# A minibinder against UPF0102 protein GX164_06105

## How the starting design sits

We start with a 79-residue minibinder that lays its first strand alongside a strand of the target, UPF0102 protein GX164_06105 from a Clostridiales bacterium. All the structures and shifts in binding we will see come from computation, not experiment.

The target: MRKDRGGTRAAGKTGEDIASNFLKSHGYEIIERNYYAGHCELDIVAQEQDGAVVFVEVKMRSNFSAFSRFGRPAAAVGREKQRHLIAAAEQYIRTHPDICEGKPVRIDIIEVYAPDDSSSPRITHLRNAVIVKPGYNK

The starting binder: QGPPLNITVLPNGLESEKEFKAYLIEILANHLFPDEKPPKYTKSKAELKRKKGNILTYTLEFKKDGKWYEIKAEVEVVN

Folding the sequences together gives this model.
Amino acid sequence: MRKDRGGTRAAGKTGEDIASNFLKSHGYEIIERNYYAGHCELDIVAQEQDGAVVFVEVKMRSNFSAFSRFGRPAAAVGREKQRHLIAAAEQYIRTHPDICEGKPVRIDIIEVYAPDDSSSPRITHLRNAVIVKPGYNK
Amino acid sequence: QGPPLNITVLPNGLESEKEFKAYLIEILANHLFPDEKPPKYTKSKAELKRKKGNILTYTLEFKKDGKWYEIKAEVEVVN
């Protein structure tokens, strides 16, 4: 009998769990997690109490140090990833009019630092971090 | 000059005002230059302009390649 190595998948899911719980504690409803459609991926689809539909990219940072402020930033996504997030959000909107029609939309980034020593996590929620561009028409 | 940043921080592990300010500058630099790893900048300043409840308004600045960048950030600190 072969045992799977669950640690890698559990660690990745832990960051999304932390982000999801943070959003719930701040009044968001979690509509869906790990949306996949073709090449489109969205980590969390959430909704604010006032109706905005929020697409959240979760960035996990596992080895944060106060002395590493010039290290690789977990909260930023490159322009290529930004384009992929915009495309995924647009596809979600097209296929879920019952949720999205008439609602504001935005893309947020949540960075999670969850140190291995069981310390409480640090969270940075950057609202509207990736601008969803409308199409070329009005 | 771009739109203000809206950030909510659960600041666990940021133990001083100096560390918190440096962290905010890092967020700004990475937001403006997301393809650089990391963005190289010099001279930075984070100045608290207003505190209203748990919302802190900062002016954040840095110099990169001879040009100054500045943005307003509205930062909510949560527990």

Binder N6, T8 and L10 form backbone hydrogen bonds with target R127, H125 and I123. The binder's first helix meets target R122, its second reaches across to E111, T124 and P73, and the following loop rests on R79. Near the binder's end, V78 lies against target F22 and H26.

Each round changes the binder and compares it with the baseline, our best design so far.

## The paired strand and the two helices

Round 1 is I7Q/N12L. I7 rests on target L126, while N12 lies against target S120 and R122 and hydrogen-bonds to both. The pair is predicted to impair binding severely, and no reliable pose emerges. Glutamine puts a polar group at a greasy contact and leucine removes an amide's hydrogen bonding, so either could be responsible.

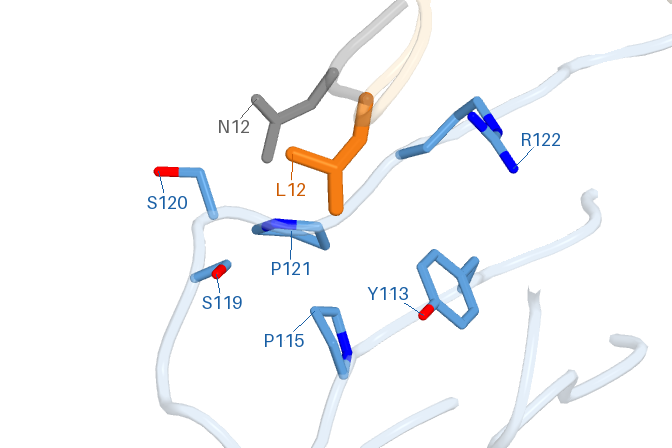
N12L overlaid on the earlier pose near target S120, P121 and R122, with the old side chain gray, the new one orange and target residues blue. Throughout, dashed lines are the polar contacts of just the one model drawn; the description keeps to bonds found in a majority of the models.

Round 2 combines L14M, at a contact with target R122, and P38A, which has no lasting contact. This is computed to be strongly unfavorable, with the binder's placement uncertain. Losing proline may loosen the loop, or methionine may fit less well.

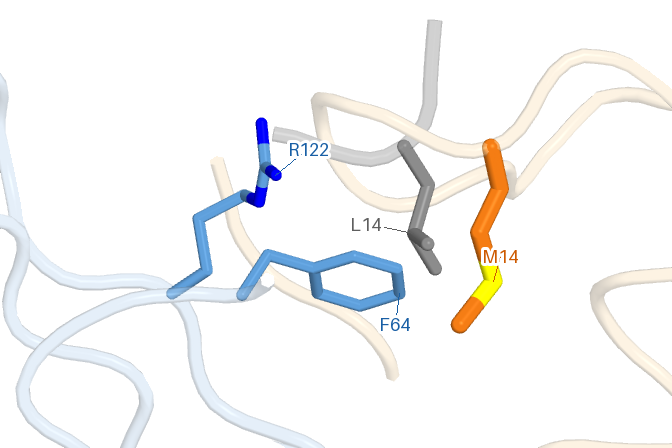
L14M beside target F64 and R122.

In round 3 we have V9N/L10W/P11D/N30I. V9 grazes target I123 and T124, L10 pairs with and leans on I123, P11 brushes R122, and N30 sits against P73. Binding is predicted to be greatly impaired, and the model settles on no arrangement. Three neighboring changes could disturb the turn from strand into helix, though N30I may also contribute.

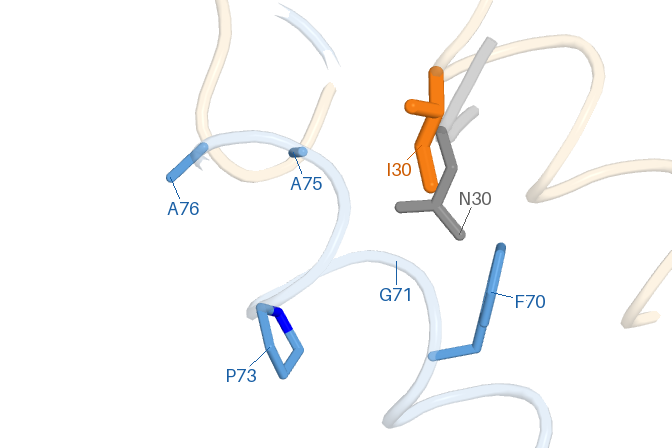
N30I near target P73, A75 and A76.

Round 4, N12Q/E26A, alters the asparagine bonded to target S120 and a glutamate that just reaches target F70. The pair is computed to be highly unfavorable and gives no dependable pose. Glutamine keeps the amide but holds it farther out, so reach may matter, although we cannot separate this from E26A.

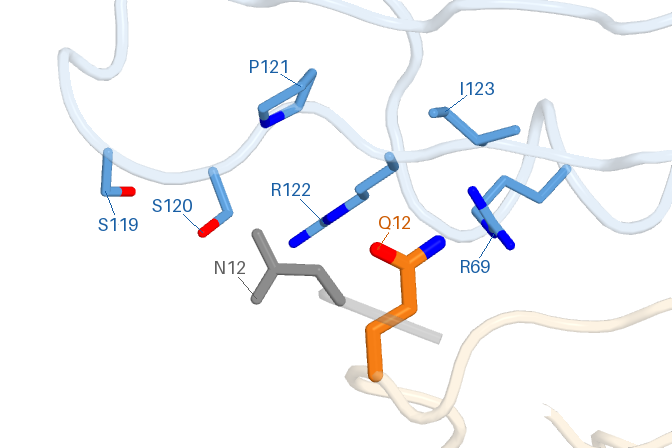
N12Q among target S120, P121 and R122.

Round 5 brings L14F/E19N/N30L/H31K. L14 and N30 contact target R122 and P73, H31 skims L126 and A129, and E19 has no regular partner. These changes are predicted to impair binding sharply. With no trustworthy structure, the cause stays open.

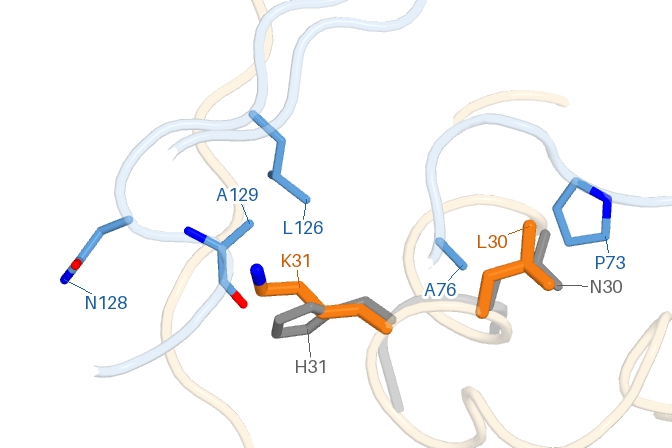
N30L and H31K overlaid on the earlier pose, near target P73, L126 and A129.

For round 6, Y23D/E26Y replaces the tyrosine that hydrogen-bonds to target E111 and T124, along with the glutamate near F70. The result is computed to be very unfavorable, and the pose is unresolved. Aspartate may be too short to replace tyrosine's contacts, or the new ring at 26 may crowd the target's loop.

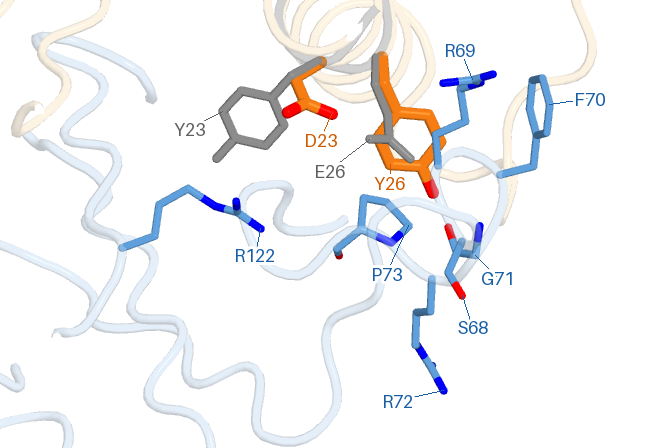
Y23D and E26Y overlaid on the earlier pose, near target F70, R72 and P73.

Round 7 is I7T/L14R/E19R/D35R. I7 and L14 touch target L126 and R122, E19 has no steady partner, and D35 lies against target R79 and bonds to its backbone. Together they are predicted to impair binding heavily, leaving no convincing pose. Placing arginines near the target's own arginines plausibly causes repulsion.

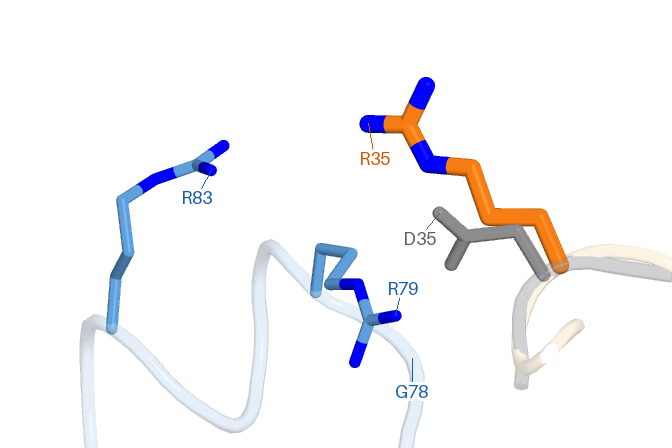
D35R overlaid on the earlier pose, near target G78, R79 and R83.

Round 8 pairs E26D, at the faint contact with target F70, and Y41L, which makes no consistent contact. This is computed to be strongly unfavorable, again without a reliable pose. The contacts do not explain it, though aspartate's poorer fit in helices could affect the binder's fold.

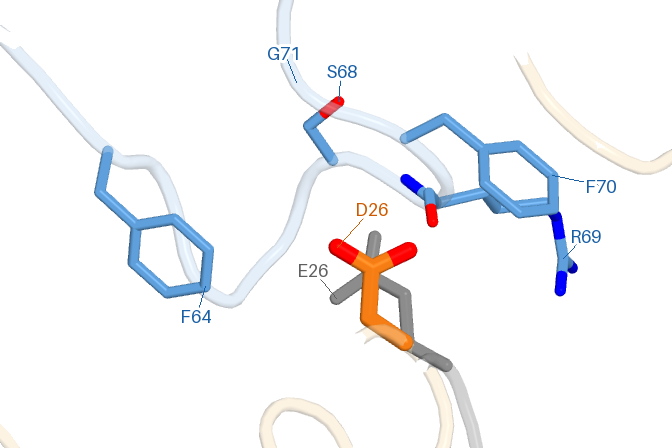
E26D near target S68, R69 and F70.

## The face around target F64, E111 and Y113

Round 9 is G13M/Y23E. G13 only grazes target R122, and Y23 bonds to target E111 and T124. The pair is predicted to improve binding and becomes the baseline.

The binder shifts, and M13 settles against target F64, Y113, R122 and I123. E23 forms a salt bridge with target R61, touches F64 and hydrogen-bonds to Y113, despite the like charge of nearby E111. Binder E15 gains a salt bridge with R122, which L14 leaves. L10 gains target F22 but loses its backbone bond, and N12 trades S120 for the backbone of P121. Methionine plausibly fills space that glycine left empty, but neither change is tested alone.

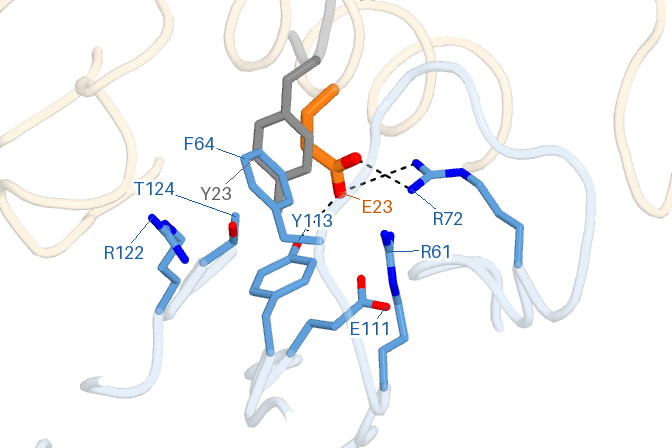
Y23E among target R61, F64, E111 and Y113.

Round 10 tries S16D/E23Y/I27V/N79Q. S16 has no stable contact, E23 has the partners we just saw, I27 rests on target T124, and N79 bonds through its backbone to target H26. The set is computed to be favorable, and we carry it forward.

The restored Y23 lies against target F64, P73, Y113 and T124, hydrogen-bonding to E111, Y113 and T124. V27 meets target L126, Q79 only brushes H26, D16 finds no partner, and M13 leaves I123. Tyrosine may suit this spot better because it covers more surface and can donate a hydrogen bond to E111, which glutamate would repel.

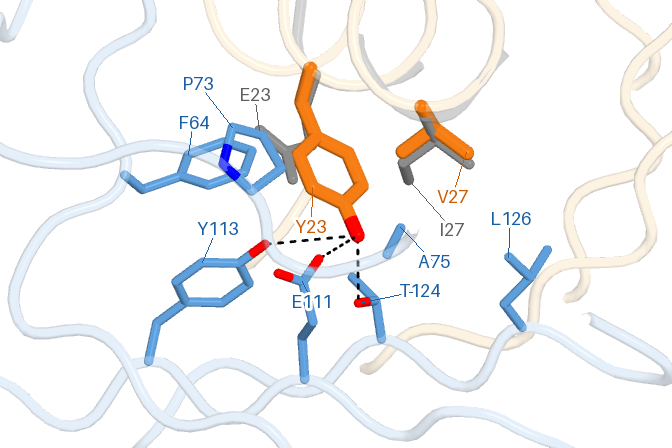
E23Y and I27V near target F64, E111, Y113, T124 and L126.

Round 11 is L10F/F20R/L32K/E70A. Of these binder residues, only L10 steadily touches the target, at F22 and I123. Binding is predicted to be badly impaired, with no clear placement. The ring at 10 may fit poorly, or the charges replacing hydrophobic residues at 20 and 32 may destabilize the binder.

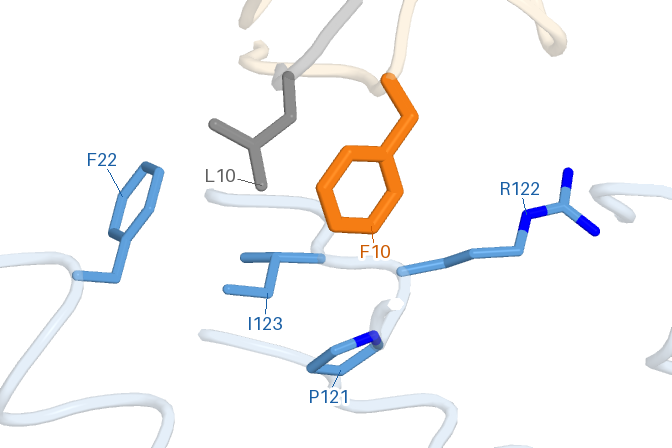
L10F beside target F22 and I123.

Round 12 takes N12R/A22D/Y23F/E26Q. N12 bonds to target P121 and leans on R122, A22 has no regular contact, Y23 holds the site around E111, and E26 now forms a salt bridge with target R72. The combination is computed to be deeply unfavorable and yields no credible pose. It removes tyrosine's hydroxyl and the charge facing R72, and puts arginine beside R122; any of these could hurt.

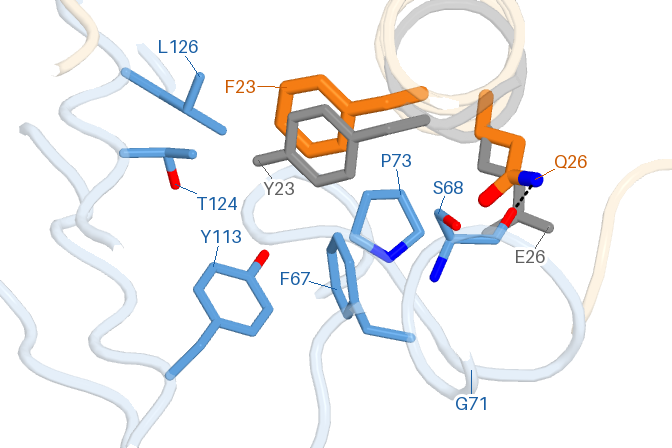
Y23F and E26Q near target P73, Y113 and T124.

## The edges of the interface

Round 13, I7L/P34D, changes the residues resting on target L126 and R79. It is predicted to impair binding. The pose shifts: L7 touches target T124 as well as L126, but D34 holds no contact and N6 no longer lies against R127. Binder M13 and D35 pick up I123 and G78. Proline may help position its loop, and an acid near an arginine does not guarantee a salt bridge.

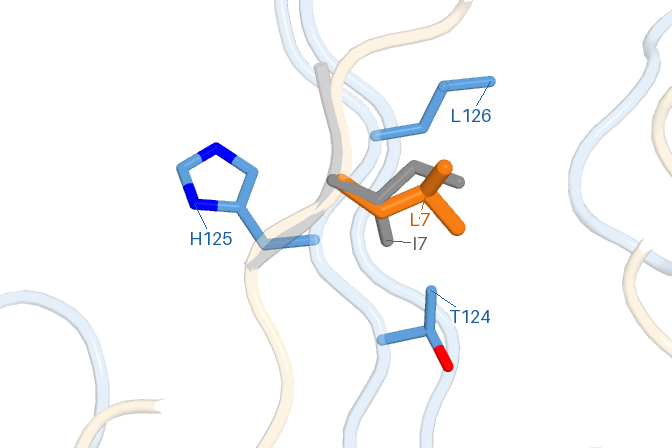
I7L beside target T124, H125 and L126.

Round 14 is A22E/Q79N. Binder A22 has no steady partner, and Q79 just skims target H26. The pair is computed to be favorable and gives us a new baseline.

N79 recovers its backbone bond to H26, while E22 makes no lasting contact. L10 regains its backbone pairing with target I123, V27 meets A74, and N30 bonds to A74's backbone, although D35 loses its bond to R79's backbone. The gain may come from better seating overall, and we cannot assign it to either change.

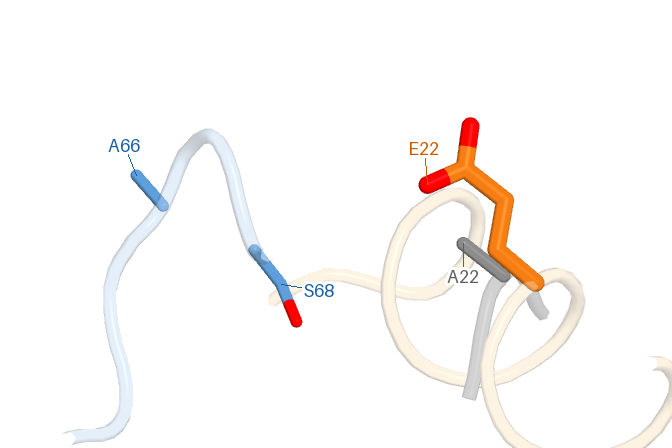
A22E near target A66 and S68.

## The target loops around F64 and A74

Round 15 is N12R/E15D/D16V/E19G. N12 contacts target P121 and R122, E15 forms a salt bridge with R122, D16 has no regular partner, and E19 now rests on target F64. The changes are predicted to impair binding drastically, and no firm pose remains. The shorter acid may miss R122, the new arginine may repel it, and glycine may weaken the second helix.

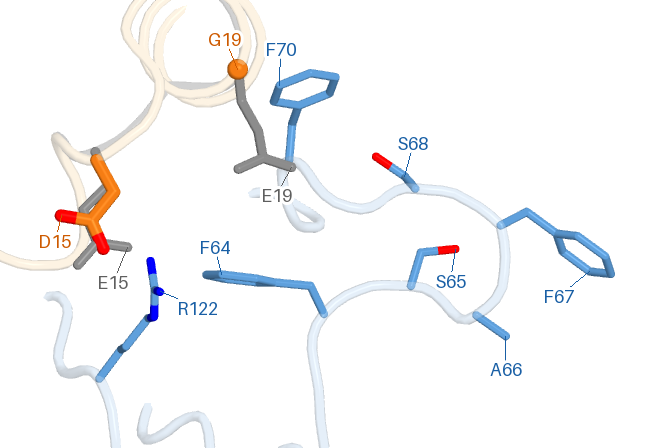
E19G and E15D near target F64, S65 and R122.

Round 16 brings L10R/E19D/N30D/H31Q. L10 contacts target F22 and I123, E19 touches F64, N30 bonds to A74 and lies against A76, and H31 grazes A129. This is computed to be strongly unfavorable.

R10 keeps both neighbors but loses the backbone pairing, D19 touches F64 and S65, and Q31 still grazes A129. D30 stays on A76 but swaps the A74 bond for a salt bridge with target R72. N12 gains bonds to S120 and R122, while Y23 and V27 both leave A74. The new polar contacts apparently cannot make up for the looser seating.

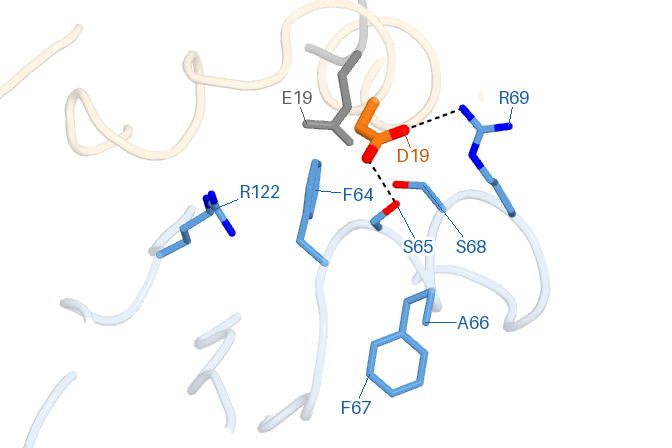
E19D near target F64, S65 and R122.

Round 17 is E19A/V78I. E19 lies against target F64, and V78 against F22 and H26. The pair is predicted to impair binding by a wide margin. A19 touches target F70 instead, and I78 keeps both partners. Once more, L10 loses its backbone bond, and Y23 and V27 lose A74. Either change might tilt the binder enough to loosen these contacts.

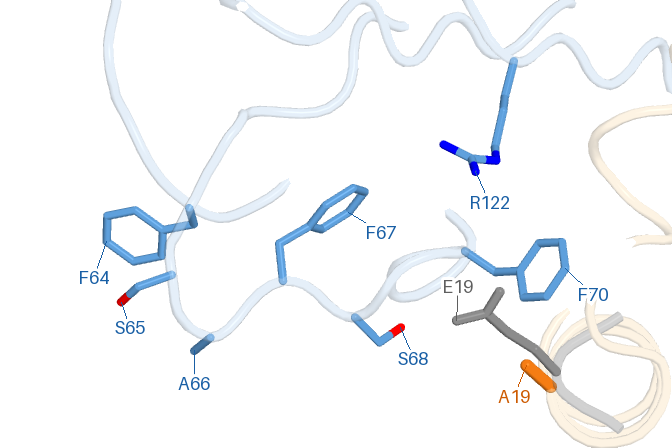
E19A near target F64 and F70.

## What this target wants

The best design is the round 14 baseline, predicted to bind far better than the start, with a confidently modelled interface. Because Y23 and N79 were restored, its net changes are G13M/S16D/A22E/I27V.

The final binder: QGPPLNITVLPNMLEDEKEFKEYLIEVLANHLFPDEKPPKYTKSKAELKRKKGNILTYTLEFKKDGKWYEIKAEVEVVN

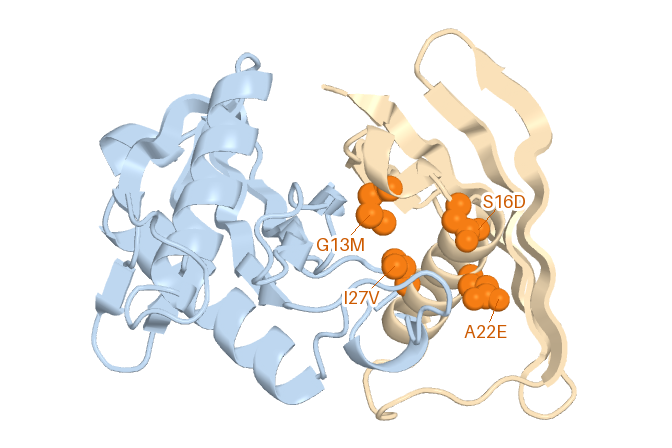
The final complex, with the target pale blue, the binder pale orange and side chains that differ from the start as orange spheres.

The predictions favor backbone pairing from binder N6, T8 and L10 to target R127, H125 and I123. Aliphatic side chains support it: L5 and I7 on target L126, V9 on T124, and L10 on F22 and I123. V78 and N79 hold the neighboring patch around target H26.

In the helices, they favor a long hydrophobic residue at 13 against target F64, R122 and T124, and a tyrosine at 23 that bonds to E111 and T124. Short amides at 12 and 30 suit the target backbone at P121 and A74, with a compact valine at 27 against A74 and A75. Glutamate at 19 rests on F64. Acids at 15 and 35 pair with target R122 and R79, and P34 adds packing on R79.

The predictions argue against arginines facing the target's arginines, bulky or charged replacements for L10, and changes that loosen the strand pairing or the contact with A74. Every variant that replaces N12, E19, E26 or N30 is computed to be strongly unfavorable. Since the changes always come in groups, these preferences remain inferences about individual positions.